# Reading substitutions in a nanobody against a PRC-barrel protein

The target is a bacterial PRC-barrel domain-containing protein. Its binding site spans strands, loops and short helical stretches, mixing hydrophobic and charged side chains.

Target sequence: MDLTNKQLIHLPVVTKSGQSLGKVMRFAVNAETQEVTRYFVKSSVLIPDLFENELVIHRRQVFSLTEKEMIVEDAAVQEQVPQKVQFPFVVRNLRTKNAAFSIGKEM

Starting nanobody: QVQLVESGGGLVQSGDSLRLSCTASGRGFSLYLFGWYRQAPGKRRELVADITPRSRTNYADSVKGRFTISRDNTKDTVYLQMNSLKPEDTAVYYCNALKAFSDAEYWGKGTQVTVSS

Predicted starting complex, target first:
Amino acid sequence: MDLTNKQLIHLPVVTKSGQSLGKVMRFAVNAETQEVTRYFVKSSVLIPDLFENELVIHRRQVFSLTEKEMIVEDAAVQEQVPQKVQFPFVVRNLRTKNAAFSIGKEM
Amino acid sequence: QVQLVESGGGLVQSGDSLRLSCTASGRGFSLYLFGWYRQAPGKRRELVADITPRSRTNYADSVKGRFTISRDNTKDTVYLQMNSLKPEDTAVYYCNALKAFSDAEYWGKGTQVTVSS
Repeated sequence: MDLTNKQLIHLPVVTKSGQSLGKVMRFAVNAETQEVTRYFVKSSVLIPDLFENELVIHRRQVFSLTEKEMIVEDAAVQEQVPQKVQFPFVVRNLRTKNAAFSIGKEM
Repeated sequence: QVQLVESGGGLVQSGDSLRLSCTASGRGFSLYLFGWYRQAPGKRRELVADITPRSRTNYADSVKGRFTISRDNTKDTVYLQMNSLKPEDTAVYYCNALKAFSDAEYWGKGTQVTVSS
């Protein structure tokens, strides 16, 4: 099934474990293959060191893509987050939780 | 940032097996997607196989059933097991790392694989 730009922009992005990451804002296409390579997602979570609060989702991280949502693979980002930004719902140990993430904050 | 060092290339005969290794130095190995690419003389670099942080794999059609990508997060190492090698597999093989949720991308310097008939 094909998605148009109108359907893809602002599409909700969630992890396989159910954590909301944000919404698609833009994407990049490889000019030679004409394949989408990356999606840029405005994060719903403040993450230190994240430029303009945007996550980069590589095509290979996408588990499924539908008219309703993009589901992406969970990743262990806990080691990237300074301890002081882990209030009080951020889980440091991804082996006990499937959906913790935090990459960085803007500002 | 991460530095990638490939090893395990060499000269082998058609039908042989070879295992490539890519050792990553730096922090956060478990957060990276890794890929093996190859480039033969006069050809463009092509994806051979890739593996996500959760070990979901993908293969080029030309290597399916013969090559296996894997990762060992305890050794910060990615492997490419290459079985039933053909002369067409002759190339420089490169390790690639993409940090999840980020634009950060790193390449190794490559290792030569030569398969004689």

All structures and outcomes here come from computational prediction, not measurement. Numbering is sequential along each chain, and residues belong to the binder unless marked as target. Each mutant is built on, and compared with, the current lead, initially the starting nanobody.

## S30H + K99H + D103W

Does S30H + K99H + D103W make the association less stable?

Result: Yes, predicted stability falls sharply. No reliable pose emerges. In CDR3, tryptophan cannot reproduce Asp103's salt bridge to target Arg38, but blame cannot be assigned to one substitution.

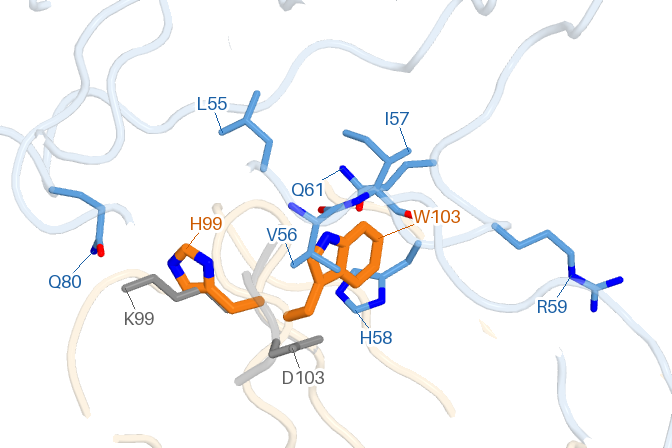
D103W and K99H overlaid on the lead's pose near target Val56 and His58, with old side chains gray, new ones orange and target residues blue. These views use one predicted model apiece and draw its polar contacts as dashes; the text counts only contacts that most of the models share.

## L31D + R54V + L98E

What is the binding consequence of L31D + R54V + L98E?

Result: Reduced predicted binding. The pose moves, and Glu98 forms a salt bridge with target Arg38. However, CDR1 position 31 loses its packing against target Ala76 and Gln80, and CDR2 position 54 leaves target Asp74. These losses may outweigh the new charge pair.

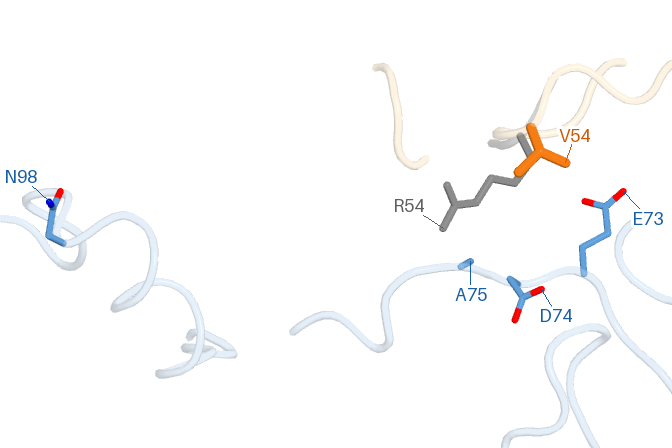
R54V beside target Glu73 and Asp74.

## L31K + T52V + R54K

Does L31K + T52V + R54K improve or worsen binding?

Result: Neither; the prediction is neutral, and the lead stays. Lys31 finds no lasting partner, and Val52 lacks threonine's hydroxyl for bonding to target Glu73. A new backbone hydrogen bond from Phe34 to target Arg60 may compensate.

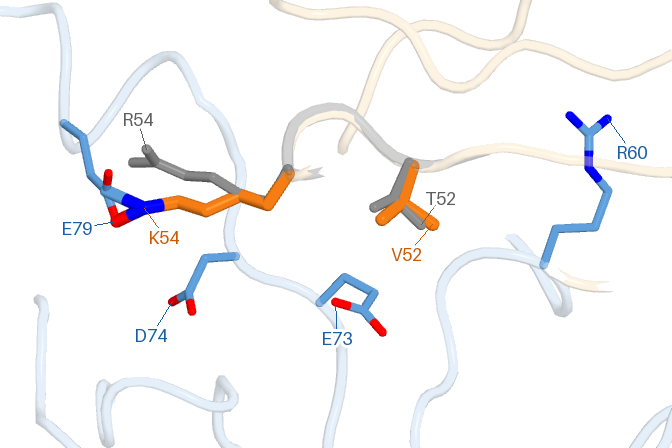
R54K and T52V near target Glu73 and Asp74, with the old binder overlaid on the new pose.

## T52R + L98E + D103Y

How does binding shift with T52R + L98E + D103Y?

Result: Predicted binding shifts far downward. The complex cannot be placed confidently, leaving the cause unclear. The replaced side chains contact target Glu73, His58 and Arg38 in the lead.

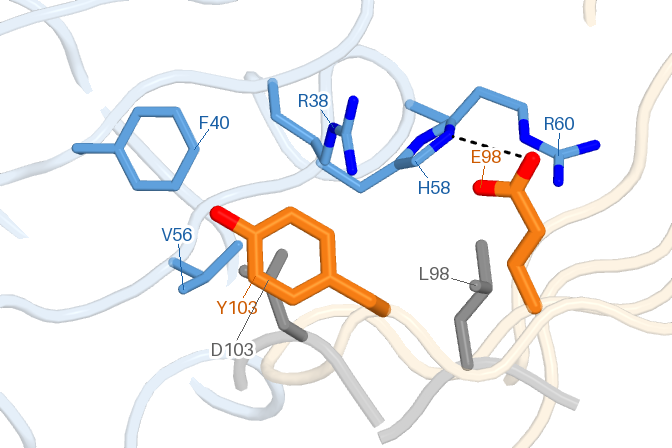
D103Y and L98E with target Arg38, Val56 and His58.

## R56I + N58Y + A100V

After R56I + N58Y + A100V, does binding go down?

Result: Yes, predicted binding declines. Isoleucine cannot keep Arg56's salt bridge to target Glu73 or hydrogen bond to target Arg60's backbone, a plausible cost. Val100 meets target Gln61, while Tyr58 finds no partner.

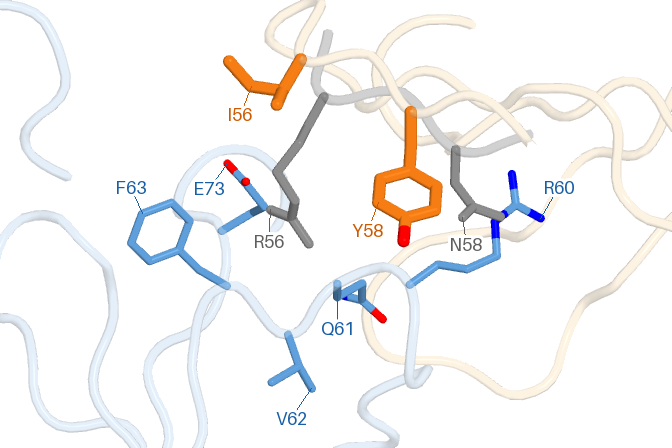
R56I and N58Y near target Arg60 and Glu73.

## L98I

Is L98I a better binder than the current lead?

Result: No, they are predicted to be on par, so Leu98 stays. Despite a pose shift, isoleucine also rests against target His58, suggesting either hydrophobic shape serves.

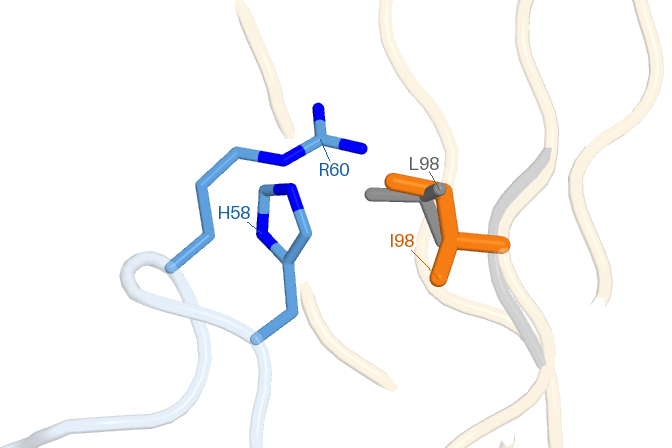
L98I by target His58 and Arg60, with the old binder overlaid on the new pose.

## R54Q + F101Y + A104L

Does R54Q + F101Y + A104L destabilise the association?

Result: No, predicted stability rises, making this the current lead. Tyr101 retains phenylalanine's contacts with target Leu21 and Ile57 and its backbone pairing with target Val56. It adds hydrogen bonds to the backbone of target Glu73 and Ala75, plausibly through its hydroxyl. Gln54 touches target Asp74 and Leu104 has no stable contact, but individual contributions are unresolved.

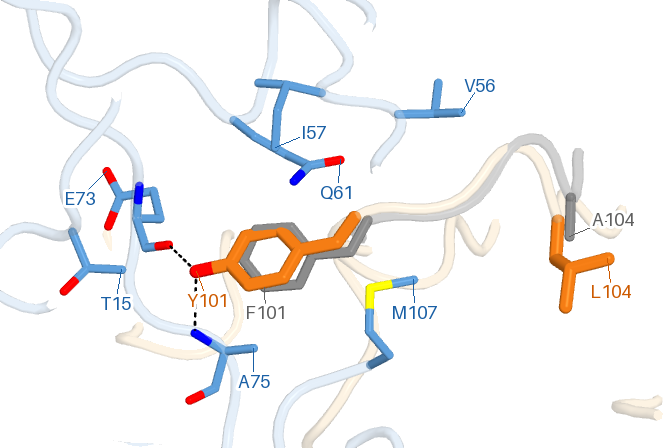
F101Y and A104L with target Ile57, Glu73 and Ala75.

## A100Y

What does A100Y do to binding?

Result: Predicted binding is greatly reduced. Alanine contacts target Ala75; tyrosine also reaches target Gln61, Glu73 and Asp74. Yet the pose shifts, and Gln54, Arg56 and Tyr101 each lose a contact. In this setting, the ring seems to disrupt its neighbours.

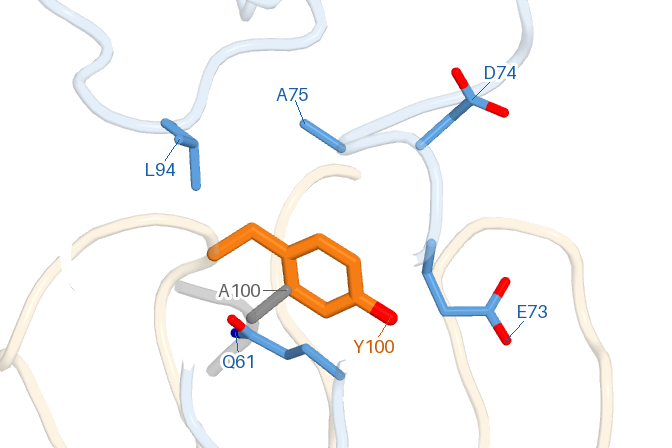
A100Y among target Gln61, Glu73, Asp74 and Ala75.

## G28S + L31F + D103N

Does G28S + L31F + D103N help or hurt binding?

Result: Neither, by prediction, and the lead is unchanged. Ser28 stays unengaged, and Phe31 preserves contact with target Ala76. Asn103 still meets target Val56 but loses the bridge to target Arg38, hinting that this charge pair is dispensable.

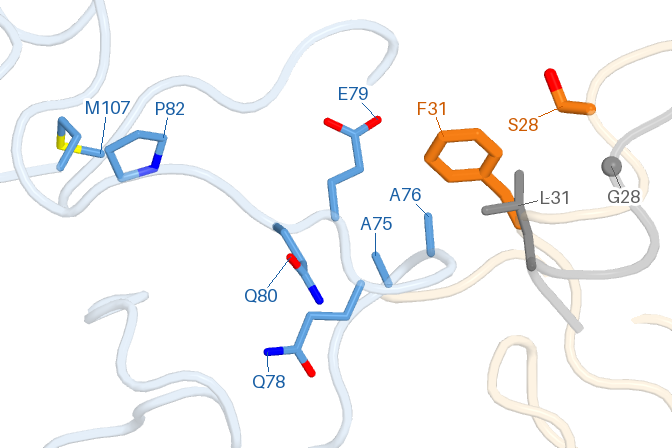
L31F and G28S near target Ala76 and Gln78.

## S30G + L31S + Y101F

Which way does binding move with S30G + L31S + Y101F?

Result: Downward, in the model. Phe101 keeps hydrophobic contacts but loses tyrosine's hydrogen bonds to target Glu73 and Ala75. Small Ser31 only grazes target Ala76, and Gly30 loses touch with it. Any of these could matter.

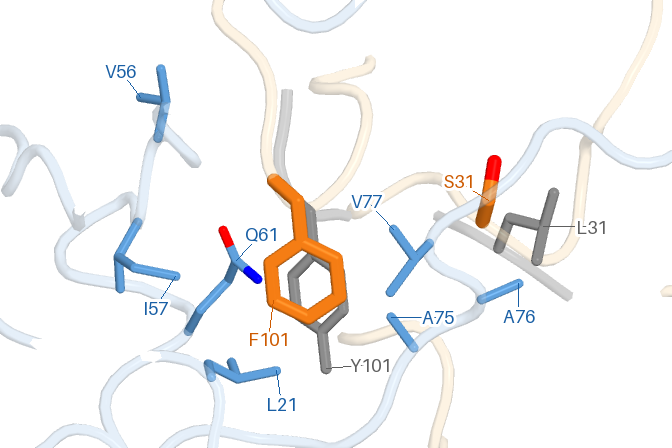
Y101F and L31S with target Ile57, Ala75 and Ala76.

## L31I + L33S + A100Y

Does binding drop after L31I + L33S + A100Y?

Result: No, predicted binding goes up, and this becomes the current lead. Ile31 extends from target Ala76 to Gln78 and Glu79. Ser33 replaces leucine's packing against target Arg60 with hydrogen bonds, although Asp50 loses its bridge there. Tyr100 reaches the same residues as when introduced alone, so the CDR1 substitutions may allow a pose that accommodates it.

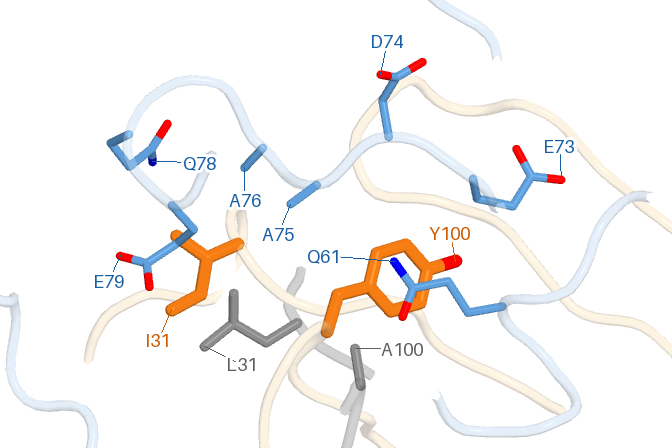
L31I and A100Y with target Gln61, Ala76, Gln78 and Glu79.

## Y101L

Does Y101L outperform the current lead?

Result: No, it is a far poorer predicted binder. Leucine keeps target Leu21, Leu55 and Ile57 but loses target Gln61, Ala75 and Val81. The pose shifts, and Ser33's bonds to target Arg60 disappear. A large ring here appears to support the wider interface.

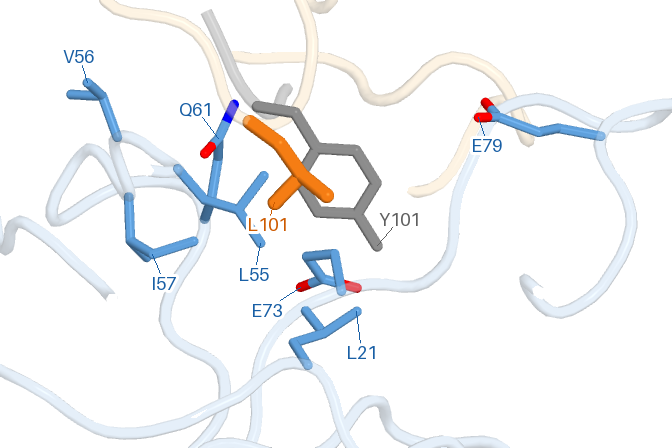
Y101L beside target Leu21, Leu55 and Ile57.

## F34V + R56K + D103V

Does F34V + R56K + D103V weaken the association?

Result: Yes, it is predicted to be much less stable. Lys56 keeps the bridge to target Glu73 but loses arginine's packing against target Lys16 and Phe63. Val103 gives up target Arg38. Position 34 hardly contacts the target either way, so any effect there may be indirect.

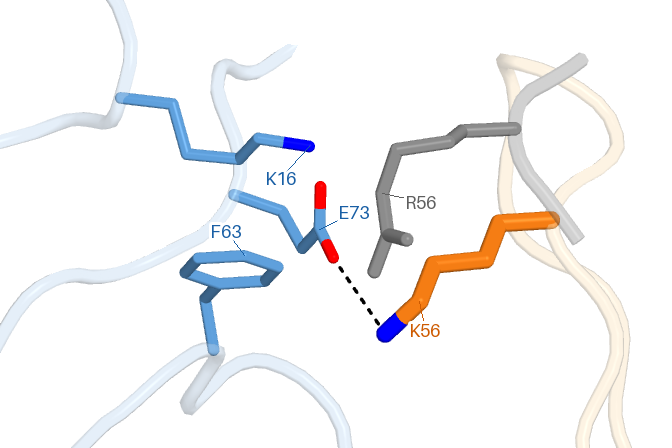
R56K with target Lys16, Phe63 and Glu73.

## Q54E + R56N + Y101T

What follows for binding from Q54E + R56N + Y101T?

Result: Greatly reduced predicted binding, with no trustworthy pose. Threonine lacks Tyr101's ring, and the CDR2 substitutions remove positive charge and add negative charge near acidic target Glu73 and Asp74. Either could contribute.

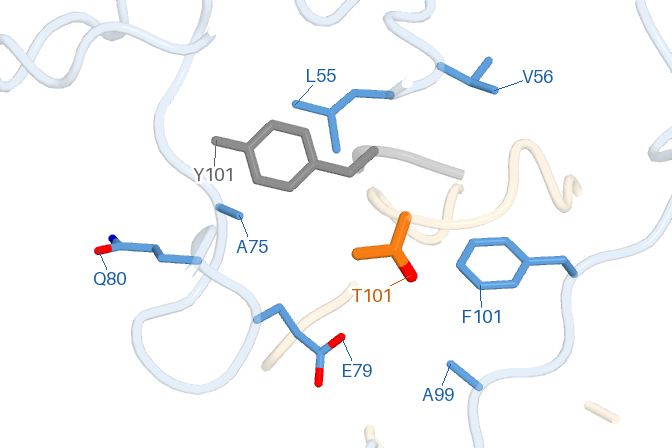
Y101T overlaid on the lead's pose near target Leu55, Val56 and Ala75.

## D103M

Does D103M improve or worsen binding?

Result: It improves predicted binding and becomes the current lead. Methionine trades aspartate's salt bridge for packing against target Arg38, while retaining target Val56. Its long, flexible side chain probably suits valine and arginine's hydrocarbon stem. Ser30 also gains a hydrogen bond to target Gln78.

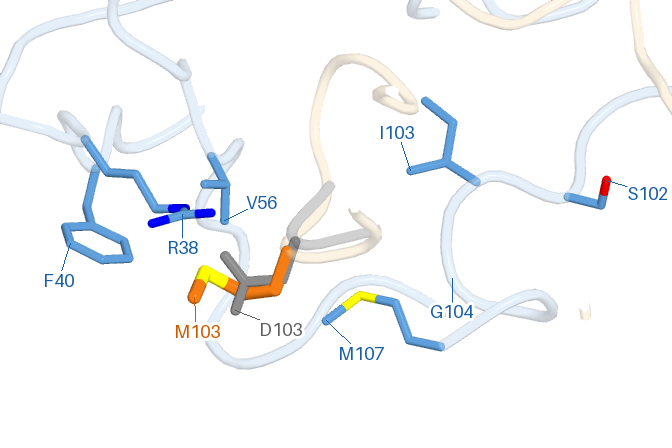
D103M beside target Arg38, Phe40 and Val56.

## P53V + L98E + Y100A

How does binding respond to P53V + L98E + Y100A?

Result: It shifts far downward in the prediction. Glu98 forms salt bridges with target Arg38 and Arg60, but Val53 leaves target Ala76 and Ala100 surrenders most of tyrosine's contacts. The added charge pairs apparently cannot offset the lost packing.

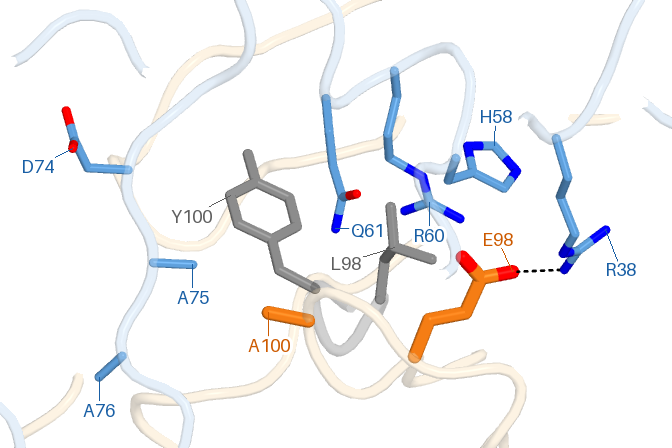
Y100A and L98E with target Arg38, Arg60, Gln61 and Ala75.

## I31D + L98E + Y101F

Does binding fall after I31D + L98E + Y101F?

Result: Yes, predicted binding falls steeply, and no dependable pose remains. Acids replace hydrophobic residues beside target Glu79 and His58, and position 101 loses its hydroxyl. Their effects cannot be separated.

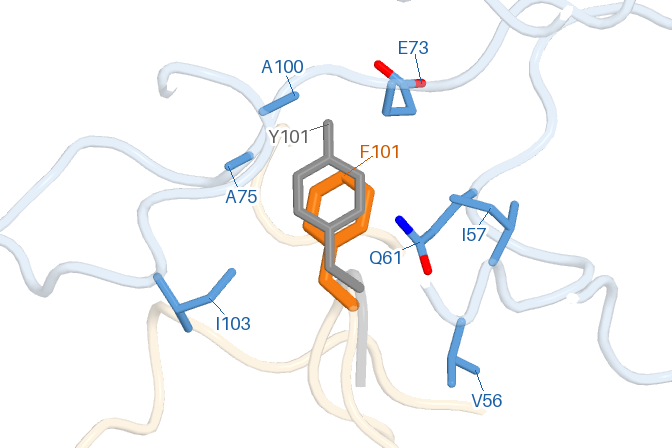
Y101F with target Val56, Ile57 and Ala75.

## The best design

The best design carries L31I + L33S + R54Q + A100Y + F101Y + D103M + A104L. It is predicted to bind far better than the start, with a confidently modelled interface.

Final sequence: QVQLVESGGGLVQSGDSLRLSCTASGRGFSIYSFGWYRQAPGKRRELVADITPQSRTNYADSVKGRFTISRDNTKDTVYLQMNSLKPEDTAVYYCNALKYYSMLEYWGKGTQVTVSS

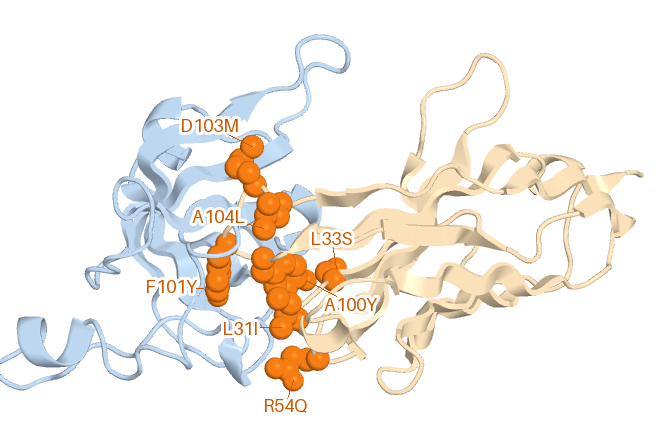
The final complex, with the target pale blue, the binder pale orange and substituted side chains as orange spheres.

## What this target wants

The predictions favor a large aromatic at 101, preferably tyrosine, against target Leu21, Leu55 and Ile57, with its backbone paired to target Val56. They favor methionine over aspartate at 103, leucine or isoleucine at 98 beside target His58, and arginine at 56 reaching target Glu73 and Phe63. Tyr100 is favored in the company of hydrophobic Ile31 and small, polar Ser33, which engage target Ala76 and Arg60 respectively.

The predictions argue against shrinking position 101 or introducing Tyr100 alone. Acids at 31 or 98 and aromatics at 103 also accompany poorer predicted binding, though always alongside other substitutions. Overall, well-fitted packing appears more valuable here than extra salt bridges.